Substitutions in a minibinder against a bacterial DUF3828 domain-containing protein

The target, a bacterial DUF3828 domain-containing protein: MRLLIAAAALLLLGQPAFAQSFADPKALLEALYAGYMPPNDYPPDETGLQSERLNGLFEKDQQEANGEIGRIDFAPYINGQDYQISDLAIGEPYLAGGKAVVKVTFRNFDTPQELGFLLVNEDGWKIDDVWGGSADYSYDLLDILQSPLP

The starting 68-residue minibinder: MEELMTDEQEKELIKLAKEGKKYKDEKGIKDNEIFYYLLDQYIADLPFFRRKFVKKAVEALDSEDEDD

Predicted structure:
């Protein structure tokens, strides 16, 4: 366990100082989720894994929140605050031009999660959107970030 | 009723929708609203996640490829 997590952390070069470039959509998502798995206690700055558009929306949200929480009050890549990830499975990408759509499944503690990712190739694959949740409580990150402040 | 569609059926639906949209566009039928309406009717009984995933995958086909 620790060896696999350490190897993934090395691929991220010890967080968060570097923008990363991934030629393979699955490798990008593997790197993302490695940060949520032991021995990592808290994922690093995700800015290097996200598209310019997504980073811009997060920055706008932070600026408009003016020191308060803003539009996002949970970790969208795990659909929660606390995490203990197991059974991670990253599906085959559906590719269309410079975009990819990927299904990701895992358990967060005992709760199964099924997420979809939209990825764009910006000199390497980057996260552009994520959606998930259940029939009762669903979310789409871009919809949230592009909606009015609560 | 998550058993209404398997992962393989989902893959095939996305493939067929991509081919159908490409064919529609090649024939000069450019109104995507009708296409997405019919897709919505076809997938209406699927669980939330499968509906969203299929639509997102098919929408990726509308990327800038048409104008590049």
């Amino acid at each position: 366990m620790r060896l696999l997590i350490a190897a993934a952390a090395l691929l991220l070069l010890g967080q968060p100082a570097f923008a990363q470039s991934f030629a393979d959509p699955k490798a990008l998502l593997e790197a993302l989720y490695a940060g949520y798995m032991p021995p990592n206690d808290y994922p690093p700055d995700e800015t290097g894994l996200q598209s310019e558009r997504l980073n811009g929306l997060f920055e706008k949200d932070q600026q408009e929140a003016n020191g308060e929480i803003g539009r996002i009050d949970f970790a969208p890549y795990i659909n929660g605050q606390d995490y203990q990830i197991s059974d991670l499975a990253i599906g085959e990408p559906y590719l269309a031009g410079g975009k990819a759509v990927v299904k990701v499944t895992f358990r967060n503690f005992d709760t199964p999660q099924e997420l979809g990712f939209l990825l764009v190739n910006e000199d390497g694959w980057k996260i552009d959107d994520v959606w998930g949740g259940s029939a009762d409580y669903s979310y789409d990150l871009l919809d949230i970030l592009q909606s009015p402040l609560p | 009723m998550e058993e209404l569609m398997t992962d393989e059926q989902e893959k095939e639906l996305i493939k067929l929708a991509k081919e159908g949209k490409k064919y529609k566009d090649e024939k000069g039928i450019k109104d995507n609203e009708i296409f997405y309406y019919l897709l919505d009717q076809y997938i209406a009984d699927l669980p939330f996640f499968r509906r969203k995933f299929v639509k997102k995958a098919v929408e990726a086909l509308d990327s800038e490829d048409e104008d590049d």

The site lies mainly on the target's strands. Tyr94, Ala96, Val101 and Trp131 offer nonpolar surface, with charges such as Lys103, Glu114, Asp129 and Asp140 around them. The starting binder meets this face with its first and third helices. Below, every residue numbered above 90 belongs to the target, and the others belong to the binder.

All structures and outcomes here are model predictions, and none has been checked by experiment. Each mutant is made from and compared with the baseline, the best design up to that point.

What does F49Y/R50Y/S63Y do in the third helix? The mutant ranks level with the starting design, which remains the baseline. Phe49 lies against Lys103, Glu114, Leu115, Gly116 and Trp131, whereas Tyr49 keeps Glu114 and makes a backbone hydrogen bond to Trp131. Tyr50 removes a positive charge close to Lys103, and Tyr63 rests on Gly98 and Lys99. The binder also shifts, bringing Leu4 and Met5 onto the target while Lys11 and Ala57 lose contact. The gains and losses may simply cancel.

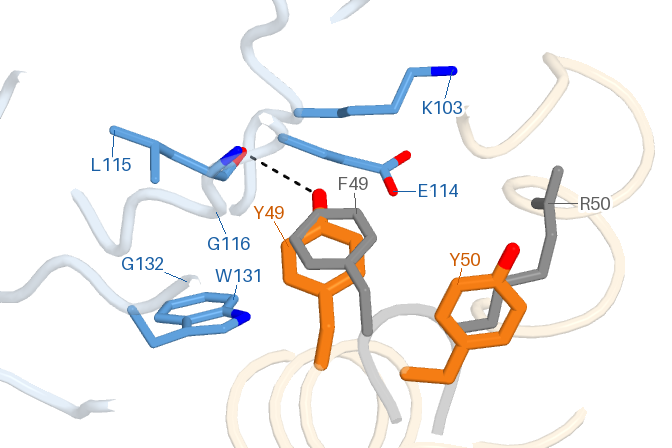
F49Y and R50Y near target Lys103, Glu114 and Trp131, with old side chains in gray, new ones in orange and target residues in blue. Throughout, dashed lines are the polar contacts of just the one model drawn; the text goes by what most predictions agree on, which may be fewer bonds.

How does M1N fare at the amino terminus? It is predicted to be harmless, without displacing the baseline. Neither methionine nor asparagine holds a lasting contact here, so the change from nonpolar to polar has little to act on.

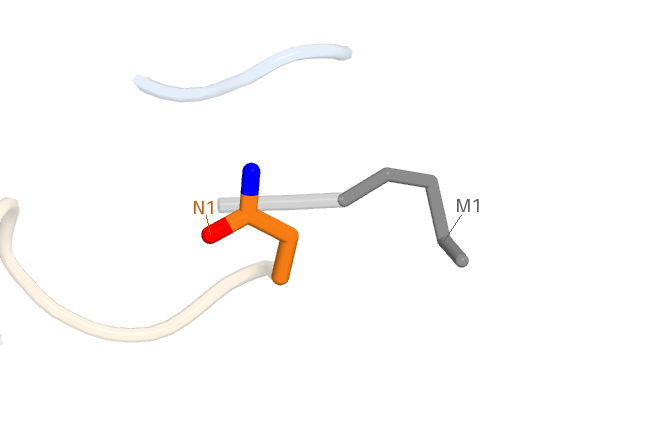
M1N, with the old binder superimposed on the new pose and no target residue near enough to show.

And D68N, at the other end of the chain? The ranking is essentially unchanged, and the baseline stays. The substitution removes a negative charge from a terminal residue that engages the target in neither form. Glu64 picks up a contact with Gly97, to no evident benefit.

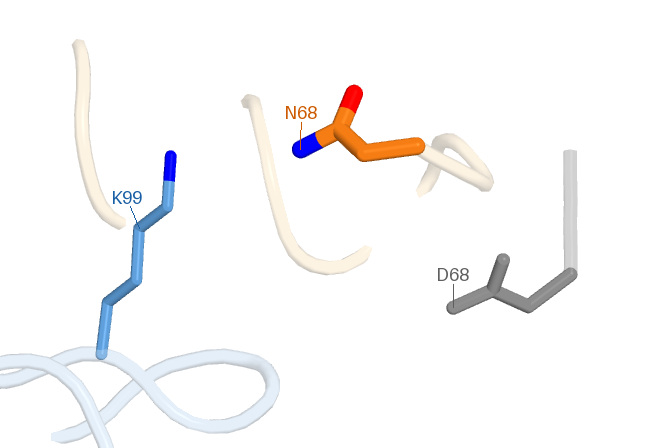
D68N and target Lys99, with the old binder superimposed on the new pose.

What happens with D65Y, late in the third helix? The modelled interface improves greatly, and this mutant becomes the baseline. Neither Asp65 nor Tyr65 makes a steady contact with the target, but the binder settles differently. Leu4 reaches Glu114, and Met5 lies against Lys103 and forms a backbone hydrogen bond to it. Arg50 moves away from the like charge of Lys103, while Lys11 leaves Tyr94 and Phe49 leaves Lys103. The effect appears indirect, and the contacts do not reveal why tyrosine brings it about.

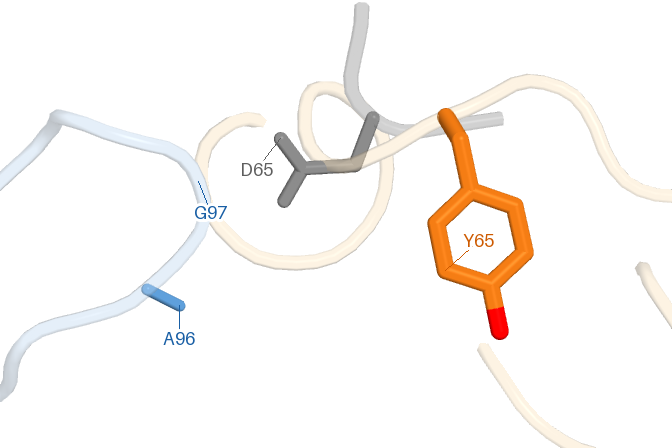
D65Y beside target Ala96 and Gly97.

Does F49Q/F53Y/A57E change the picture? By the model, this mutant is far less likely to bind, and it is dropped. It cannot be placed reliably on the target, so only the old contacts are informative. In the baseline, Phe49 covers Glu114 through Gly116 and Trp131, Phe53 touches Val101 and Trp131, and Ala57 meets Tyr94. An amide, a hydroxyl and a carboxylate are probably costly to bury along this largely nonpolar strip, though their separate effects are unknown.

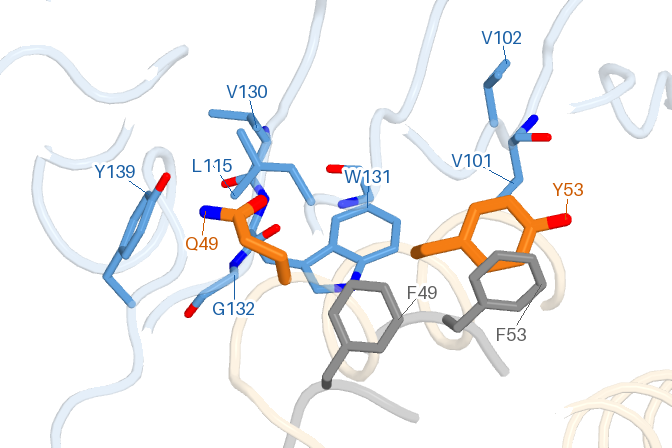
F49Q and F53Y, superimposed on the earlier design's pose, near target Val101, Leu115, Gly116 and Trp131.

What about A57L by itself? It performs on a par with the baseline in silico and is not kept. Leucine retains alanine's contact with Tyr94 and extends to Val101, and Phe53 gains Lys103. Further along the helix, however, Leu61 loses Ala96 and Ser63 loses Lys99. There seems to be room for a larger aliphatic side chain, with no net reward for this one.

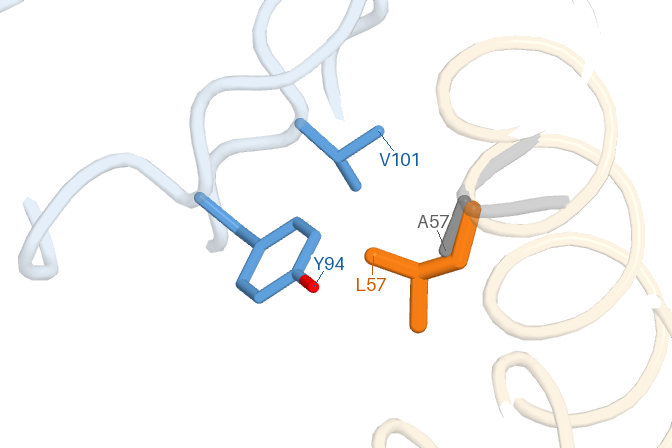
A57L next to target Tyr94 and Val101.

Does E33D, in the second helix, matter? The model sees no real difference, so the baseline stands. The side chain shortens by one methylene and keeps its charge, and neither version has a regular partner on the target.

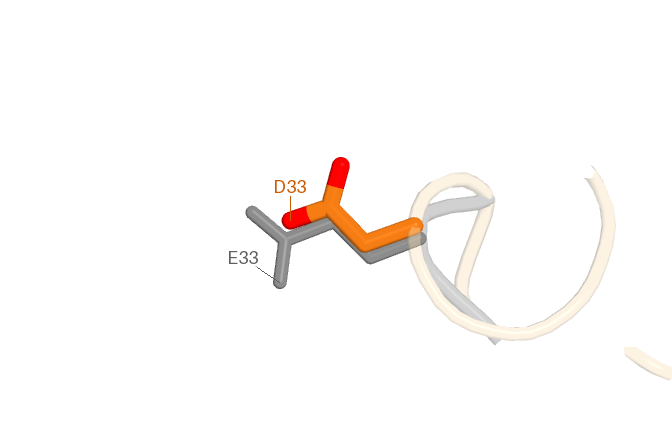
E33D, with no target residue close enough to be drawn.

How does L4M/I14W/A57M compare? It outperforms the baseline in silico and takes its place. In the amino-terminal loop, Leu4 touches only Glu114, while the longer, flexible Met4 stretches across Thr105, Pro112, Gln113 and Glu114. Trp14 presents a broad ring to Tyr94 in place of isoleucine, and Met57 spans Tyr94 and Val101. Glu10 gains a hydrogen bond to Tyr94, although Lys18 and Leu61 lose touch with that ring. Fuller coverage of the strands is a plausible cause, but no single substitution can take the credit.

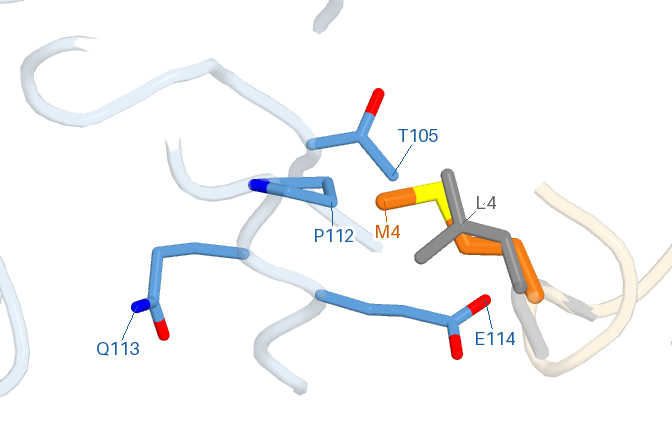
L4M alongside target Thr105, Pro112, Gln113 and Glu114.

What follows from M4V/F53L? The mutant ranks lower, and both substitutions are discarded. Val4 only grazes the target where methionine lies along it. Phe53 reaches Val101, Val102, Lys103, Gly116 and Trp131, but Leu53 merely brushes Val101 and Trp131. Phe49 also loses its backbone hydrogen bond to Trp131. The smaller side chains probably leave the interface underfilled, and a new salt bridge from Lys56 to Asp140 does not make up the difference.

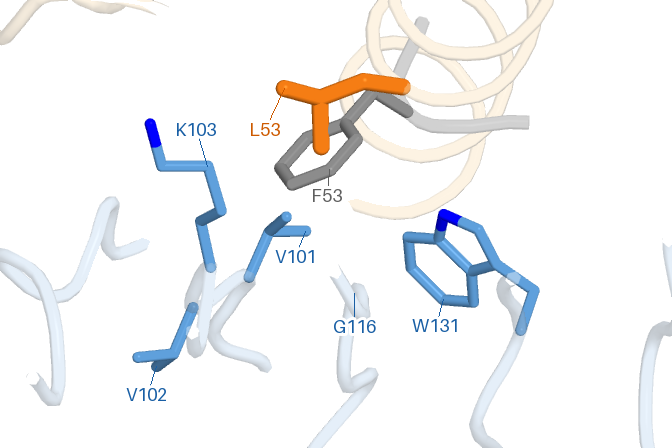
F53L among target Val101, Val102, Lys103, Gly116 and Trp131.

What is the effect of E3R/F53V? It is predicted to be very harmful, and the baseline is retained. The model finds no dependable arrangement for the complex. Glu3 has only a glancing contact with Glu114 to lose, whereas Phe53 sits in the middle of the interface. A short, branched valine is unlikely to fill the ring's space, which makes it the stronger suspect, although the charge reversal may contribute.

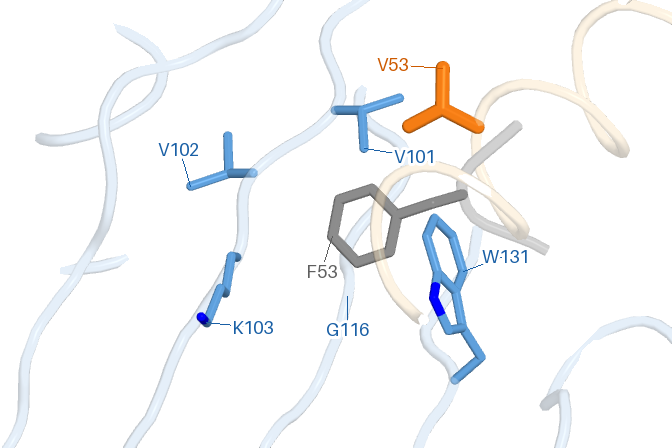
F53V with target Val101, Lys103, Gly116 and Trp131.

How does the first helix respond to E10R? The modelled interface deteriorates, so Glu10 stays. Glutamate forms a salt bridge with Lys103 and a hydrogen bond to Tyr94. Arginine still leans on Tyr94, but it loses both polar interactions and sets a positive charge beside Lys103. Since this is the only substitution, it is good evidence that the position prefers an acidic side chain.

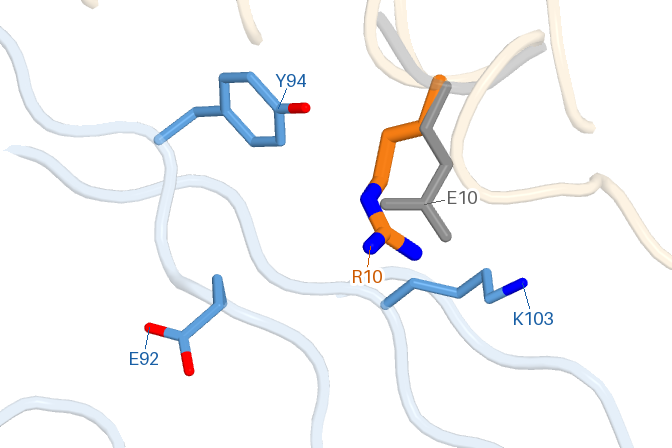
E10R near target Glu92, Tyr94 and Lys103.

What does M1N/K52V bring? The pair is predicted to be helpful and is carried forward as the new baseline. Asn1 gives up methionine's faint contact with Pro112. Val52 keeps lysine's contact with Trp131 but gives up its salt bridges with Asp140 and Asp143. Because M1N alone made no difference on the starting design, K52V is the likelier cause. A compact nonpolar group may suit the tryptophan ring, and exposed salt bridges often contribute little because water competes for the charges.

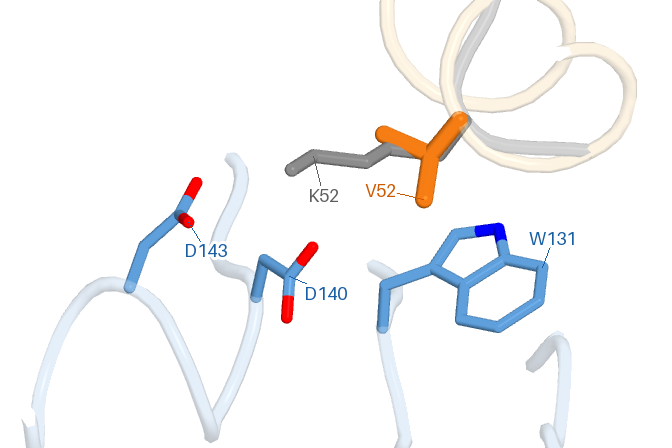
K52V beside target Trp131, Asp140 and Asp143.

Where does M4F/K56L land? It ranks far below the baseline and is set aside. Phe4 fails to hold any of methionine's contacts. Leu56 keeps Leu118 and Trp131 and adds Val101, but it cannot form lysine's salt bridge with Asp129. The binder moves, pulling Phe48 off Tyr139 and Phe49 off Leu115 and Gly116. Either the rigid ring or the missing charge could be responsible, so the outcome at position 52 should not be generalized to every lysine.

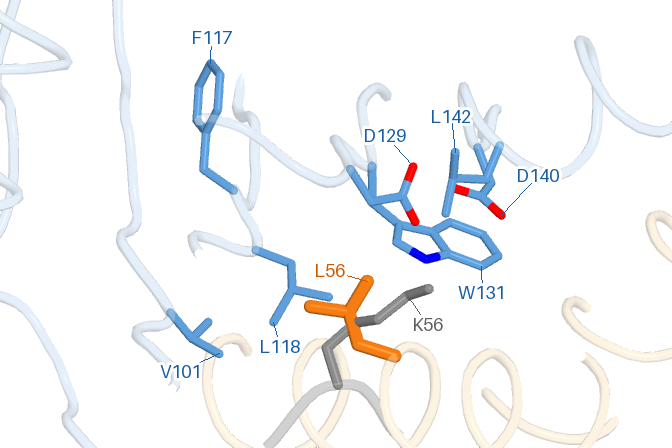
K56L near target Val101, Leu118, Asp129 and Trp131.

What does the model make of M57W? This mutant underperforms in silico, and methionine is kept. Tryptophan touches the same Tyr94 and Val101, while Glu10 no longer lies snugly against Lys103 and Leu61 loses Ala96. The bulky ring may prop the neighboring parts of the binder away from the target without reaching any new partner.

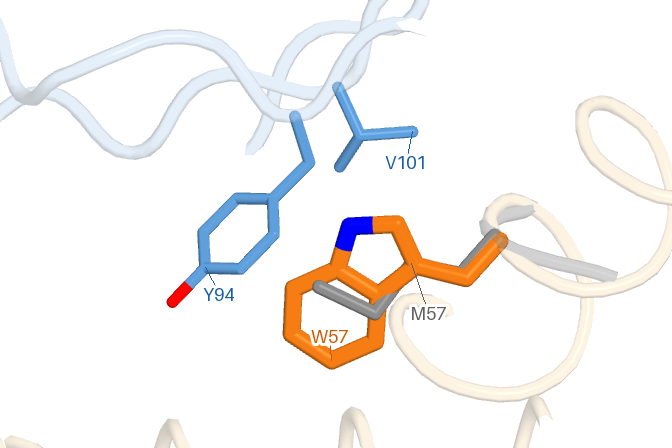
M57W against target Tyr94 and Val101.

How does M4S perform? It is predicted to be harmless, with no gain to justify changing the baseline. Serine only skims Thr105 and Glu114, giving up methionine's extended contact, and Phe53 loses Gly116. The packing at position 4 therefore looks dispensable. This also points toward F53L as the likelier problem in M4V/F53L.

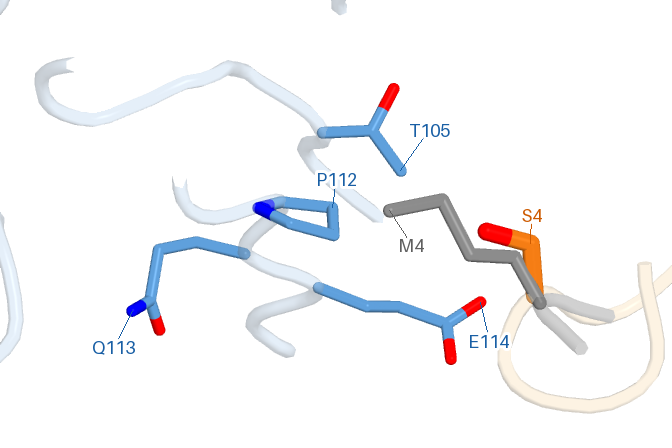
M4S with target Thr105, Pro112, Gln113 and Glu114.

What comes of K11R/W14Y/E64I? The model rates it less likely to bind, and it is not adopted. Arg11, like lysine, scarcely reaches Tyr94, and Tyr14 meets that residue with a smaller ring than tryptophan's. Ile64 keeps glutamate's contact with Ala96 but loses Gly97. Elsewhere, Phe53 parts from Lys103 and Gly116, and Glu10 loses its packing against Lys103. The fit seems looser, but the cause cannot be assigned to one substitution.

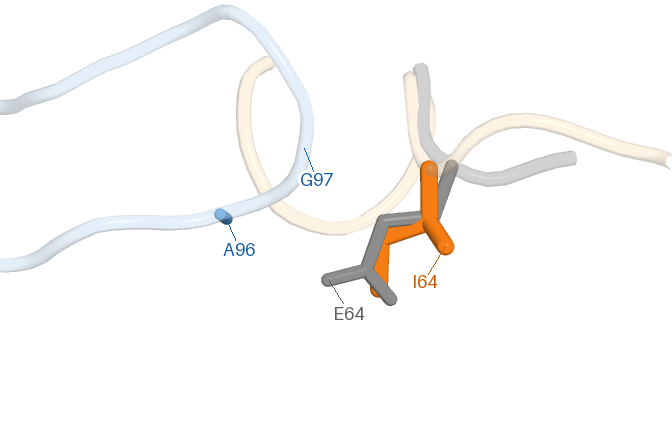
E64I beside target Ala96 and Gly97.

How does F53V/S63E turn out? It underperforms by a wide margin in silico, leaving the baseline in place. No trustworthy complex emerges. In the baseline, Phe53 bridges Val101, Lys103, Gly116 and Trp131, while Ser63 hydrogen-bonds to the backbone of Gly97 and touches Lys99. Glutamate lacks serine's donor hydroxyl, which may matter. Still, both mutants containing Val53 fare very poorly with different accompanying substitutions, which suggests that the missing ring is the common cause.

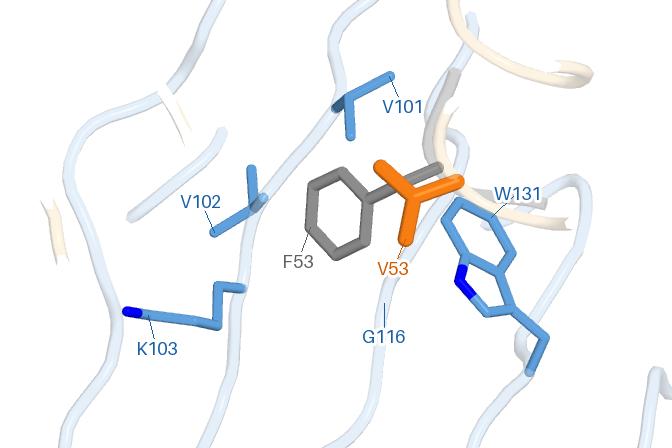
F53V amid target Val101, Val102, Lys103, Gly116 and Trp131.

What does M57L do? The ranking holds steady, and the baseline keeps Met57. Leucine covers Tyr94 and Val101 just as methionine does. Phe53 trades Gly116 for Tyr94, and some packing by Glu10 and Phe49 is lost without apparent cost. These two similarly sized nonpolar side chains seem interchangeable here.

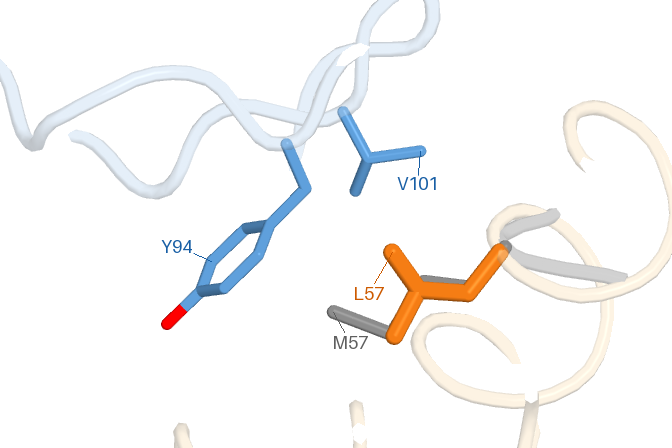
M57L next to target Tyr94 and Val101.

The best design overall carries M1N/L4M/I14W/K52V/A57M/D65Y. It ranks far higher than the starting binder, and its interface is predicted with confidence.

Its sequence: NEEMMTDEQEKELWKLAKEGKKYKDEKGIKDNEIFYYLLDQYIADLPFFRRVFVKKMVEALDSEYEDD

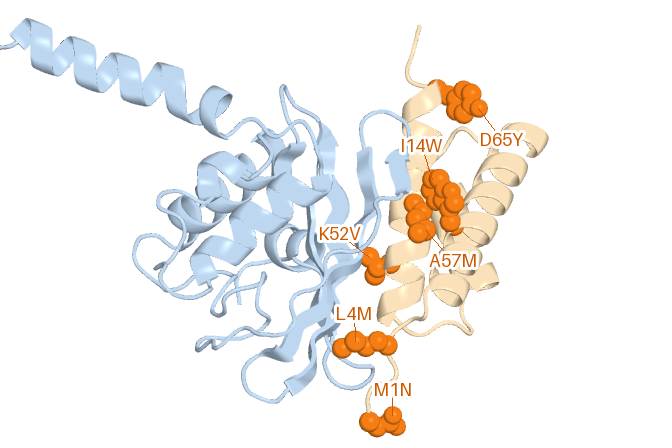
The final complex, with the target in pale blue, the binder in pale orange and the side chains that differ from the start as orange spheres.

For this target, the predictions favor a nonpolar stripe along the binder's third helix. Phe49 and Phe53 cover the surface around Gly116 and Trp131, with Phe53 also reaching Val101 and Phe48 resting on Ser138 and Tyr139. Tyrosine at 49 is tolerated in one combination, but every mutant that replaces Phe53 ranks lower, though each carries other substitutions too. Position 52 appears to suit a compact valine against Trp131. Position 57 accepts alanine, leucine or methionine by Tyr94 and Val101.

Around this stripe, the predictions favor an acidic residue at 10, paired with Lys103 and Tyr94. With less certainty, they support keeping Trp14 on Tyr94, Lys56 opposite Asp129, and Ser63 by the backbone of Gly97. Tyr65 gives a large predicted gain without a steady contact of its own, while positions 1, 33 and 68 tolerate the substitutions tried and position 4 accepts methionine or serine. The changes the model argues against are a positive charge at 10, a bulky ring at 57, a smaller side chain at 53, and several polar groups placed together in the nonpolar stripe.